# Shaping a nanobody against a bacterial NYN domain

The target is a bacterial NYN domain-containing protein.

Target sequence: MNPHYIIDGYNFIYDIPRFRKAMDTTLELSRELLVSFLRGYLSVHKVKITLVFDGDAKSINQPQFRSDVRMSVVYSKYPQKADDLIKQIIERQKNKKSLFLVSKDTELITFSKHHGANVIAPFQFFSLAESHAGQDMMDQKYNPTLSEAELTEWLKIFGEDKSDSDDQQ

Starting nanobody (both chains are numbered sequentially): QVQLVETGGGLVQPGGSLKLSCAASGSTIDDYWMGWYRQAPGKQRELVATMLNESNKYSEDSVKGRFTISRDNAKNTVYLQMNSLKPEDTAVYYCNAFDFLENFKDYWGQGTQVTVSS

Here is the predicted structure of the unmutated complex.
Amino acid sequence: MNPHYIIDGYNFIYDIPRFRKAMDTTLELSRELLVSFLRGYLSVHKVKITLVFDGDAKSINQPQFRSDVRMSVVYSKYPQKADDLIKQIIERQKNKKSLFLVSKDTELITFSKHHGANVIAPFQFFSLAESHAGQDMMDQKYNPTLSEAELTEWLKIFGEDKSDSDDQQ
Amino acid sequence: QVQLVETGGGLVQPGGSLKLSCAASGSTIDDYWMGWYRQAPGKQRELVATMLNESNKYSEDSVKGRFTISRDNAKNTVYLQMNSLKPEDTAVYYCNAFDFLENFKDYWGQGTQVTVSS
């Protein structure tokens, strides 16, 4: 049974330094980096992802991302919040056993567990998704034993990939 | 996938009331974020009211206290009760359904004309 991750978009971005830093440039950049990261995860894992963001004020137009049958990027309808939409998605999904909330929001965590969904923190998901052996870590009943040094090095690899490309020119 | 048909529009005097209906077919509205939008001539389509569920409803400030969104799941129908109508409420009113479970697409009705005039 393939996991279905419901990702609290900005909550995820705020929890991961690289994505949080991109937000200082623009909100759009942070969303694009997260989407690119998640597409990388989909390329090696048989999962479904629903990424939820707060919608823009007073606009019915939302940023568009390339369609993917296994990944949806959705926006709540302003002024209603992403967490309202996430709660409704979790409540209405039929298969709770393979459903995972990705968030640190305590209200969402409590709601999701009450409705029978699993929960994983953004940093834990991020760590598993970045390892090419991430499936093995899940199969070994993932224990968050990754050190701060390992996670820091992993974050540098993302930045170094972009820097290496520029330096070679 | 879902098809939406609006009814209940018409000509009404200022201060009057109308109740718009949006009958859905092809899918249950339980799985949709339902909404009403309106578009006056020469203006952009704007949000009027939305309903994710019975505990999560919203009405735009310009209509708050006068317009109420509701639904009847047994009839697969969404309503907009419009009270204390004003000439500036004159527009084509559109029903919207957002699929928050499967394909995450918006579906639109054809619209119904509401005209508030002396």
């Amino acid at each position: 049974m393939n996991p279905h991750y419901i990702i609290d978009g900005y909550n995820f971005i705020y929890d991961i330094p690289r994505f949080r830093k991109a937000m200082d440039t623009t909100l759009e950049l942070s969303r694009e980096l997260l989407v690119s990261f998640l597409r990388g995860y989909l390329s090696v894992h048989k999962v479904k992802i629903t990424l939820v963001f707060d919608g823009d004020a007073k606009s019915i137009n939302q940023p568009q991302f390339r369609s993917d049958v296994r990944m949806s990027v959705v926006y709540s309808k302003y002024p209603q919040k992403a967490d309202d939409l996430i709660k409704q998605i979790i409540e209405r999904q039929k298969n709770k056993k393979s459903l995972f909330l990705v968030s640190k929001d305590t209200e969402l965590i409590t709601f999701s567990k009450h409705h029978g969904a699993n929960v994983i923190a953004p940093f834990q998901f991020f760590s598993l998704a970045e390892s090419h052996a991430g499936q093995d870590m899940m199969d070994q009943k993932y224990n968050p034993t990754l050190s701060e040094a390992e996670l820091t090095e992993w974050l540098k690899i993302f930045g170094e990939d972009k820097s290496d490309s520029d330096d070679q020119q | 996938q879902v098809q939406l048909v609006e009814t209940g529009g018409g000509l009404v005097q200022p201060g009057g009331s109308l109740k718009l209906s949006c009958a859905a077919s092809g899918s249950t509205i339980d799985d949709y974020w339902m909404g009403w939008y309106r578009q006056a001539p020469g203006k952009q389509r704007e949000l009027v009211a939305t309903m994710l569920n019975e505990s999560n409803k919203y009405s735009e400030d310009s209509v708050k206290g006068r317009f109420t969104i509701s639904r009847d799941n047994a009839k697969n129908t969404v309503y907009l009760q419009m009270n204390s109508l004003k000439p500036e409420d004159t527009a084509v009113y559109y029903c919207n359904a957002f699929d928050f479970l499967e394909n995450f697409k918006d579906y639109w009705g054809q619209g119904t004309q509401v005209t508030v005039s002396s």

All structures and binding changes here are computed predictions, not laboratory measurements.

## CDR1 and its partner loops

Problem: What does D30E, in the binder's CDR1, do to the starting design?

Solution: The modelled interface improves, and this mutant becomes the current lead. Either side chain only grazes target Gln88 and Arg92, so the benefit may be indirect: binder Asn53 now packs against target Gln88, and binder Leu101 against target Ile89.

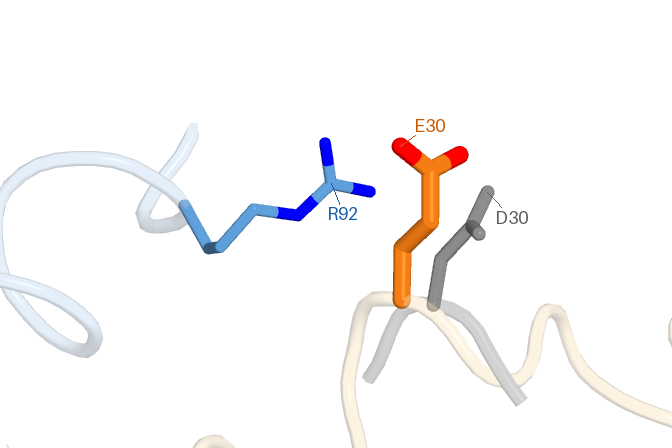
D30E beside target Arg92, with the old side chain gray, the new one orange and the target blue. Dashes in these pictures mark polar contacts in a single prediction; the text follows the consensus of the predictions, so the two can differ.

Problem: How does D31Y/L101F, spanning CDR1 and CDR3, fare?

Solution: It is predicted to be severely damaging. In the current lead, binder Asp31 forms a salt bridge with target Arg92, while binder Leu101 rests against target Ile89, Arg92 and Gln93. The mutant cannot be placed reliably; lost charge or added bulk could be responsible.

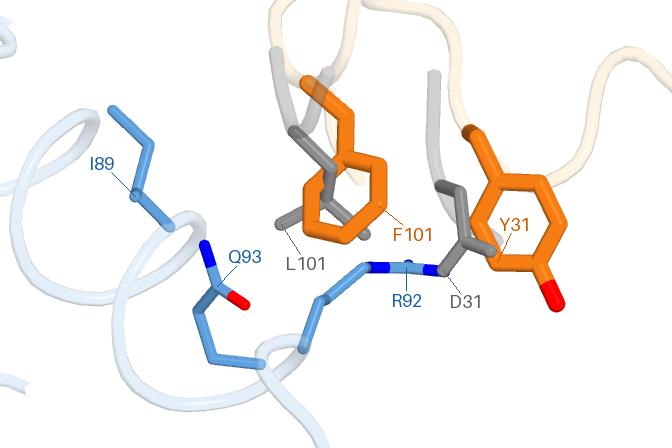
D31Y/L101F with target Ile89, Arg92 and Gln93.

Problem: What follows from E30Q/W33N/L52M/F98W, across all three CDRs?

Solution: The combination is predicted to be advantageous and becomes the current lead. Binder Asn33 gives up tryptophan's broad packing but hydrogen-bonds to target Gln88 as well as Gln80. The binder's larger Trp98 keeps target Val74 and Lys77 and reaches Leu85, previously covered by binder Trp33. Binder Met52 trades target Asp84 for Gln80, while binder Gln30 stays peripheral. No swap can take sole credit.

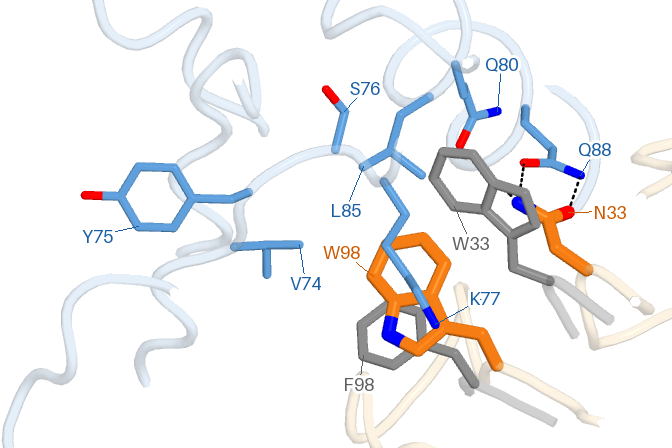
W33N and F98W with target Val74, Lys77, Gln80, Leu85 and Gln88.

Problem: What happens with N33Y/Y58D, in CDR1 and CDR2?

Solution: The modelled interface deteriorates sharply. Binder Tyr33 lies against target Lys77 and Gln80 but loses both of asparagine's hydrogen bonds. Binder Asp58 surrenders a ring that packed against target Tyr78 and Pro79. Either loss could matter.

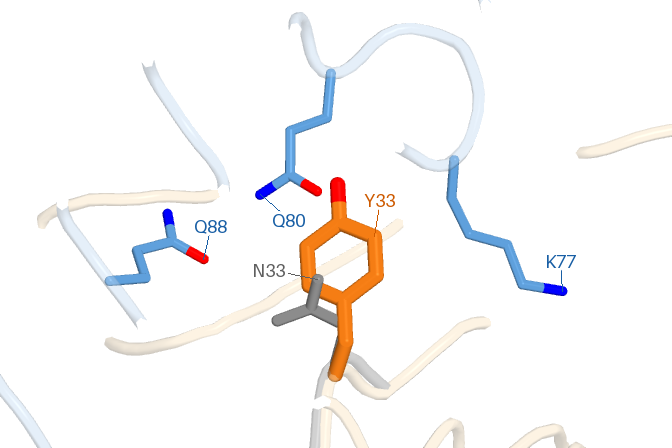
N33Y with target Lys77, Gln80 and Gln88.

## Binder positions 102 and 58

Problem: What is the effect of shortening a CDR3 acid with E102D?

Solution: The swap is predicted to be highly damaging. Binder Glu102 forms a salt bridge with target Lys48, whereas aspartate finds no stable partner. The bridge from binder Asp31 to target Arg92 also disappears, along with contacts to target Gln80 and Val74, so the cause need not be local.

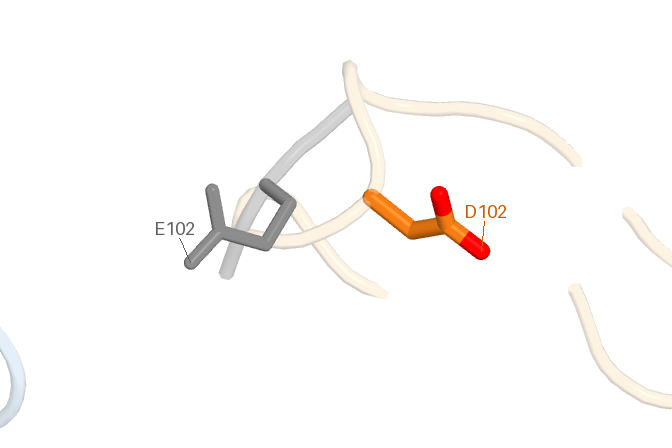
E102D, with the old binder superimposed on the new pose and no target residue near enough to draw.

Problem: How does Y58W/E102Y compare with the current lead?

Solution: The modelled interface improves, and both swaps are kept. Binder Trp58 loses a hydrogen bond to target Tyr78 but still packs against it and Pro79, where a broader ring may help. Binder Tyr102 merely brushes target Ser72, so the bridge to target Lys48 appears dispensable in this combination.

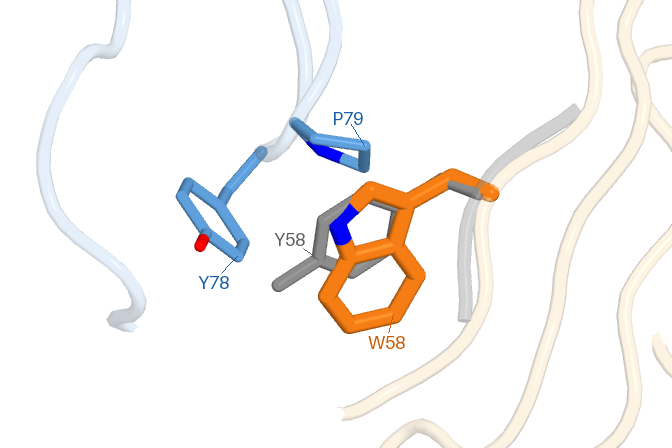
Y58W with target Tyr78 and Pro79.

## Facing the target's strands and helix

Problem: What does adding a hydroxyl in CDR3, through F104Y, do?

Solution: It is predicted to be damaging. Binder Phe104 covers target Thr50, Ser72 and Val74 on the strands and Ile89 on the helix. Tyrosine retains only Ser72 and Val74, suggesting that its polar tip fits this patch poorly.

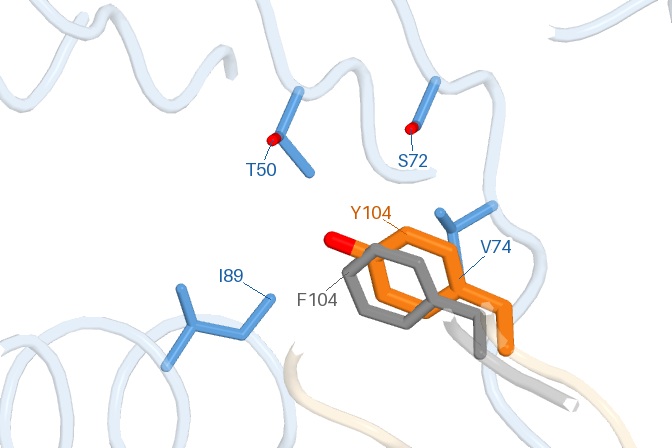
F104Y with target Thr50, Ser72, Val74 and Ile89.

Problem: How does D31S/F100Y, in CDR1 and CDR3, turn out?

Solution: The modelled interface deteriorates greatly. Neutral binder Ser31 cannot form the salt bridge to target Arg92. Binder Tyr100 keeps target Gln88 and Arg92 and adds Leu85, although binder Phe104 loses target Ile89. The missing charge is a plausible cause, but is not isolated.

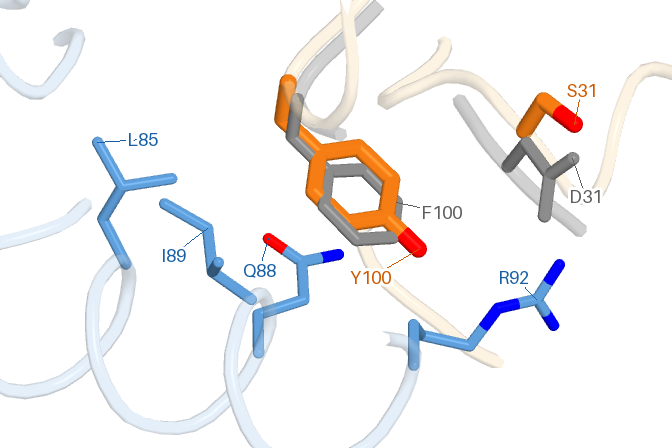
D31S/F100Y with target Leu85, Gln88, Ile89 and Arg92.

Problem: What if D31E/N33Q lengthens two CDR1 side chains?

Solution: Heavy damage to binding is predicted. Binder Glu31 loses the bridge to target Arg92, and binder Gln33 the hydrogen bonds to target Gln80 and Gln88. The functional groups are unchanged, so an extra methylene probably puts each out of register.

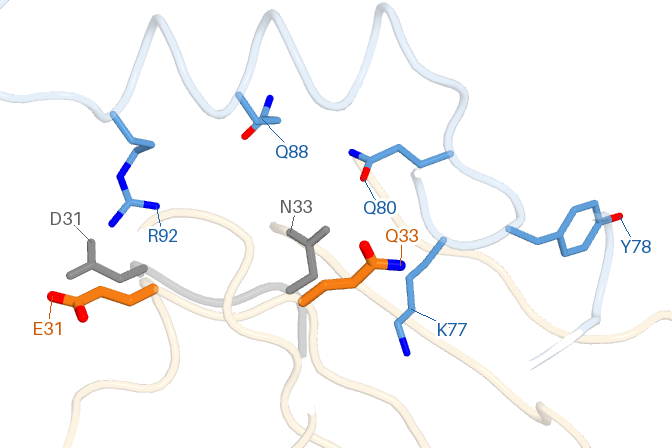
D31E/N33Q with target Gln80, Gln88 and Arg92.

## Around the target's Lys77 loop

Problem: What does D106P, in CDR3, bring?

Solution: The modelled interface deteriorates markedly. Binder Asp106 pairs with the positive charge of target Lys77; proline makes no lasting contact, and the binder shifts position. Both the lost salt bridge and proline's backbone constraint may contribute.

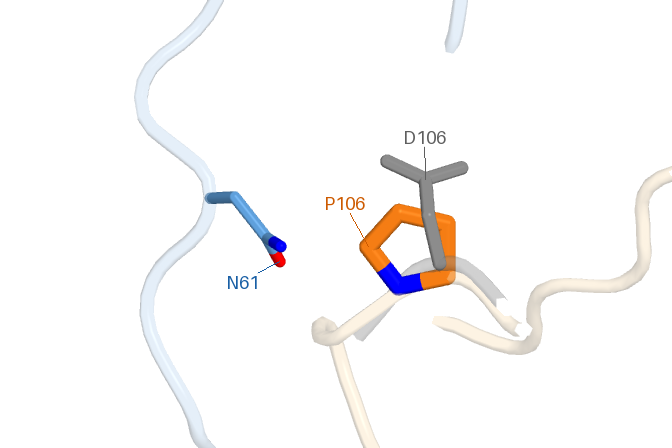
D106P near target Asn61, with the old binder superimposed on the new pose.

Problem: What happens when W98F restores the original CDR3 residue?

Solution: The reversal is predicted to be damaging. Binder Trp98 spans target Val74, Lys77 and Leu85, while phenylalanine holds only Lys77. This isolates a benefit of tryptophan in the current lead, probably its larger packing surface.

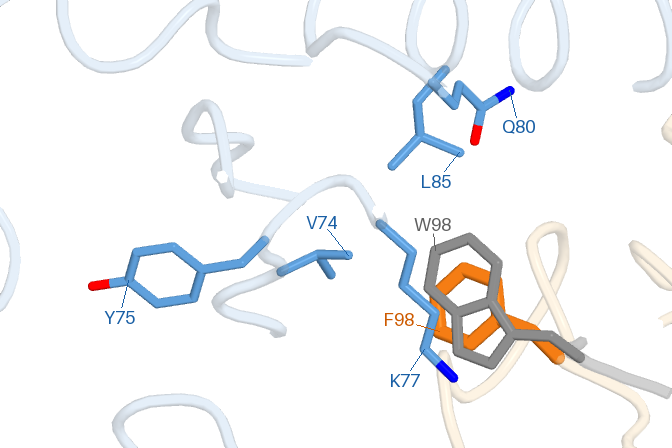
W98F with target Val74, Lys77 and Leu85.

Problem: How does the mutant N33Y/W58F fare?

Solution: Its modelled interface deteriorates. Binder Phe58 preserves the packing against target Tyr78 and Pro79. Binder Tyr33 again exchanges hydrogen bonds to target Gln80 and Gln88 for packing against Lys77 and Gln80, making it the likelier cause.

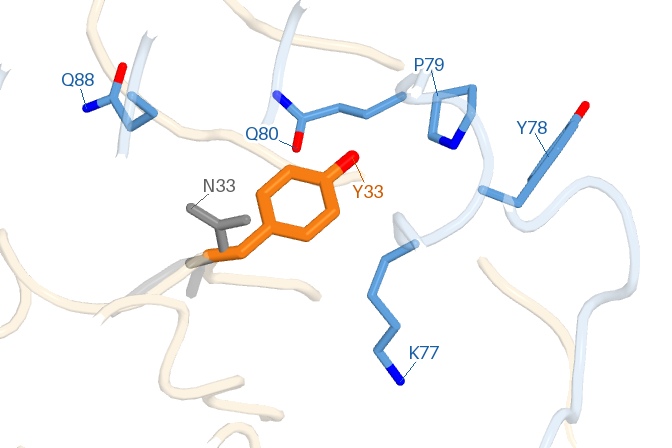
N33Y with target Lys77, Tyr78, Pro79, Gln80 and Gln88.

## CDR3's hydrophobic side chains

Problem: What does trimming a side chain with L101V do?

Solution: This swap is predicted to be damaging. Binder Leu101 touches target Arg92 and Gln93, but valine reaches only Arg92, perhaps because it is shorter. Binder Met52 also loses a backbone hydrogen bond with target Gln88.

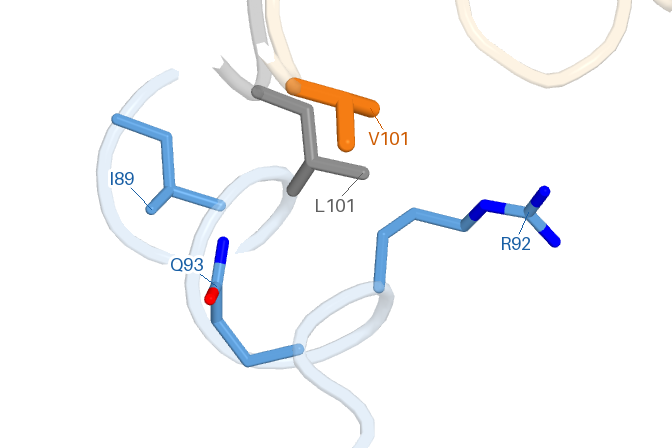
L101V with target Ile89, Arg92 and Gln93.

Problem: What is the combined effect of D31S/W58R/L101Y/F104A?

Solution: The modelled interface deteriorates severely, and the binder moves. Its Ser31 loses the bridge to target Arg92, and its small Ala104 makes no stable contact. Binder Arg58 gains a salt bridge to target Asp84, and binder Tyr101 a hydrogen bond to target Gln93, but these apparently cannot compensate.

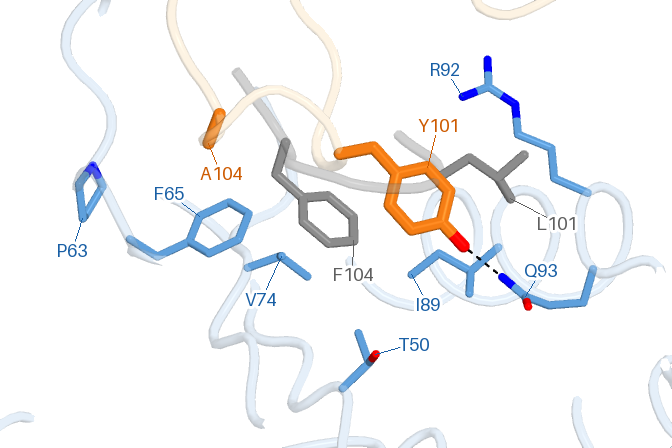
L101Y and F104A with target Thr50, Val74, Ile89, Arg92 and Gln93.

Problem: Where does N33L/F100Y/L101R/F104W leave the design?

Solution: The set is predicted to be very damaging, and no reliable binding arrangement emerges. In the binder, leucine removes the amide at 33, arginine adds charge at 101, and both rings grow. Without trustworthy new contacts, the cause remains unresolved.

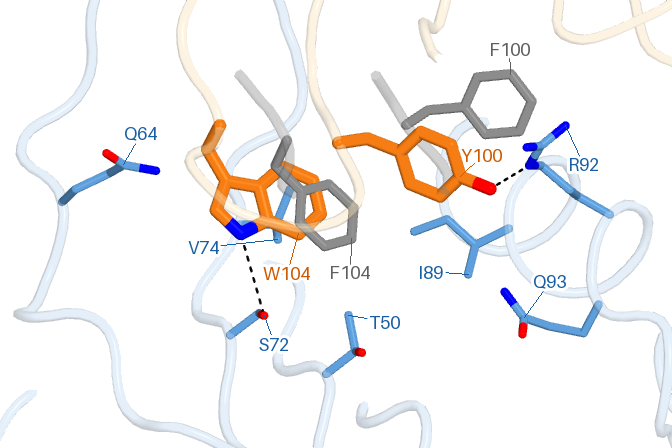
F100Y and F104W with target Thr50, Ser72, Val74, Ile89 and Arg92.

Problem: What does F104T do on its own?

Solution: The modelled interface deteriorates steeply. Binder Thr104 keeps target Val74 but loses target Thr50, Ser72 and Ile89. A small, polar side chain seems unable to span strands and helix as phenylalanine does.

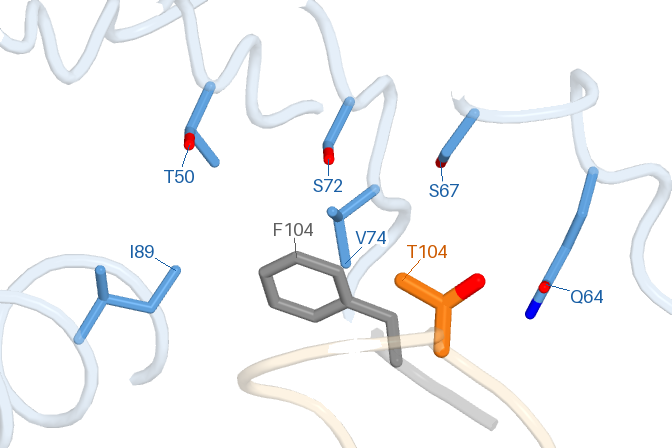
F104T with target Thr50, Ser72, Val74 and Ile89.

## The whole interface

The best design is the lead established by Y58W/E102Y. It carries D30Q/W33N/L52M/Y58W/F98W/E102Y relative to the start, and its confidently modelled interface is greatly improved.

Final sequence: QVQLVETGGGLVQPGGSLKLSCAASGSTIQDYNMGWYRQAPGKQRELVATMMNESNKWSEDSVKGRFTISRDNAKNTVYLQMNSLKPEDTAVYYCNAWDFLYNFKDYWGQGTQVTVSS

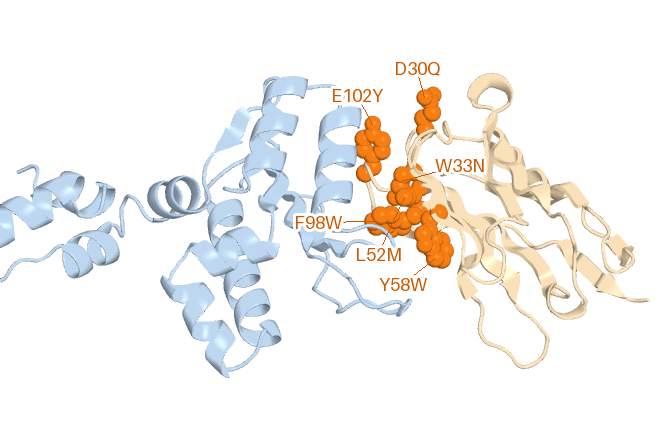
The final complex, target pale blue and binder pale orange, with side chains that differ from the start as orange spheres.

The predictions favor hydrophobic packing from CDR3. Binder Trp98 covers target Val74, Lys77 and Leu85; binder Phe104 spans the strands and target Ile89; and binder Phe100 and Leu101 meet target Arg92. They also favor two acids: binder Asp31 for target Arg92 and binder Asp106 for target Lys77. A short amide at binder position 33 appears to suit target Gln80 and Gln88, and an aromatic at binder position 58 suits target Tyr78 and Pro79. The evidence for binder positions 31, 33, 58 and 100 comes only from combined swaps.

In the binder, the predictions argue against removing either acid, lengthening 31 and 33 together, shrinking 98 or 101, placing aspartate at 102, or replacing Phe104, even with tyrosine.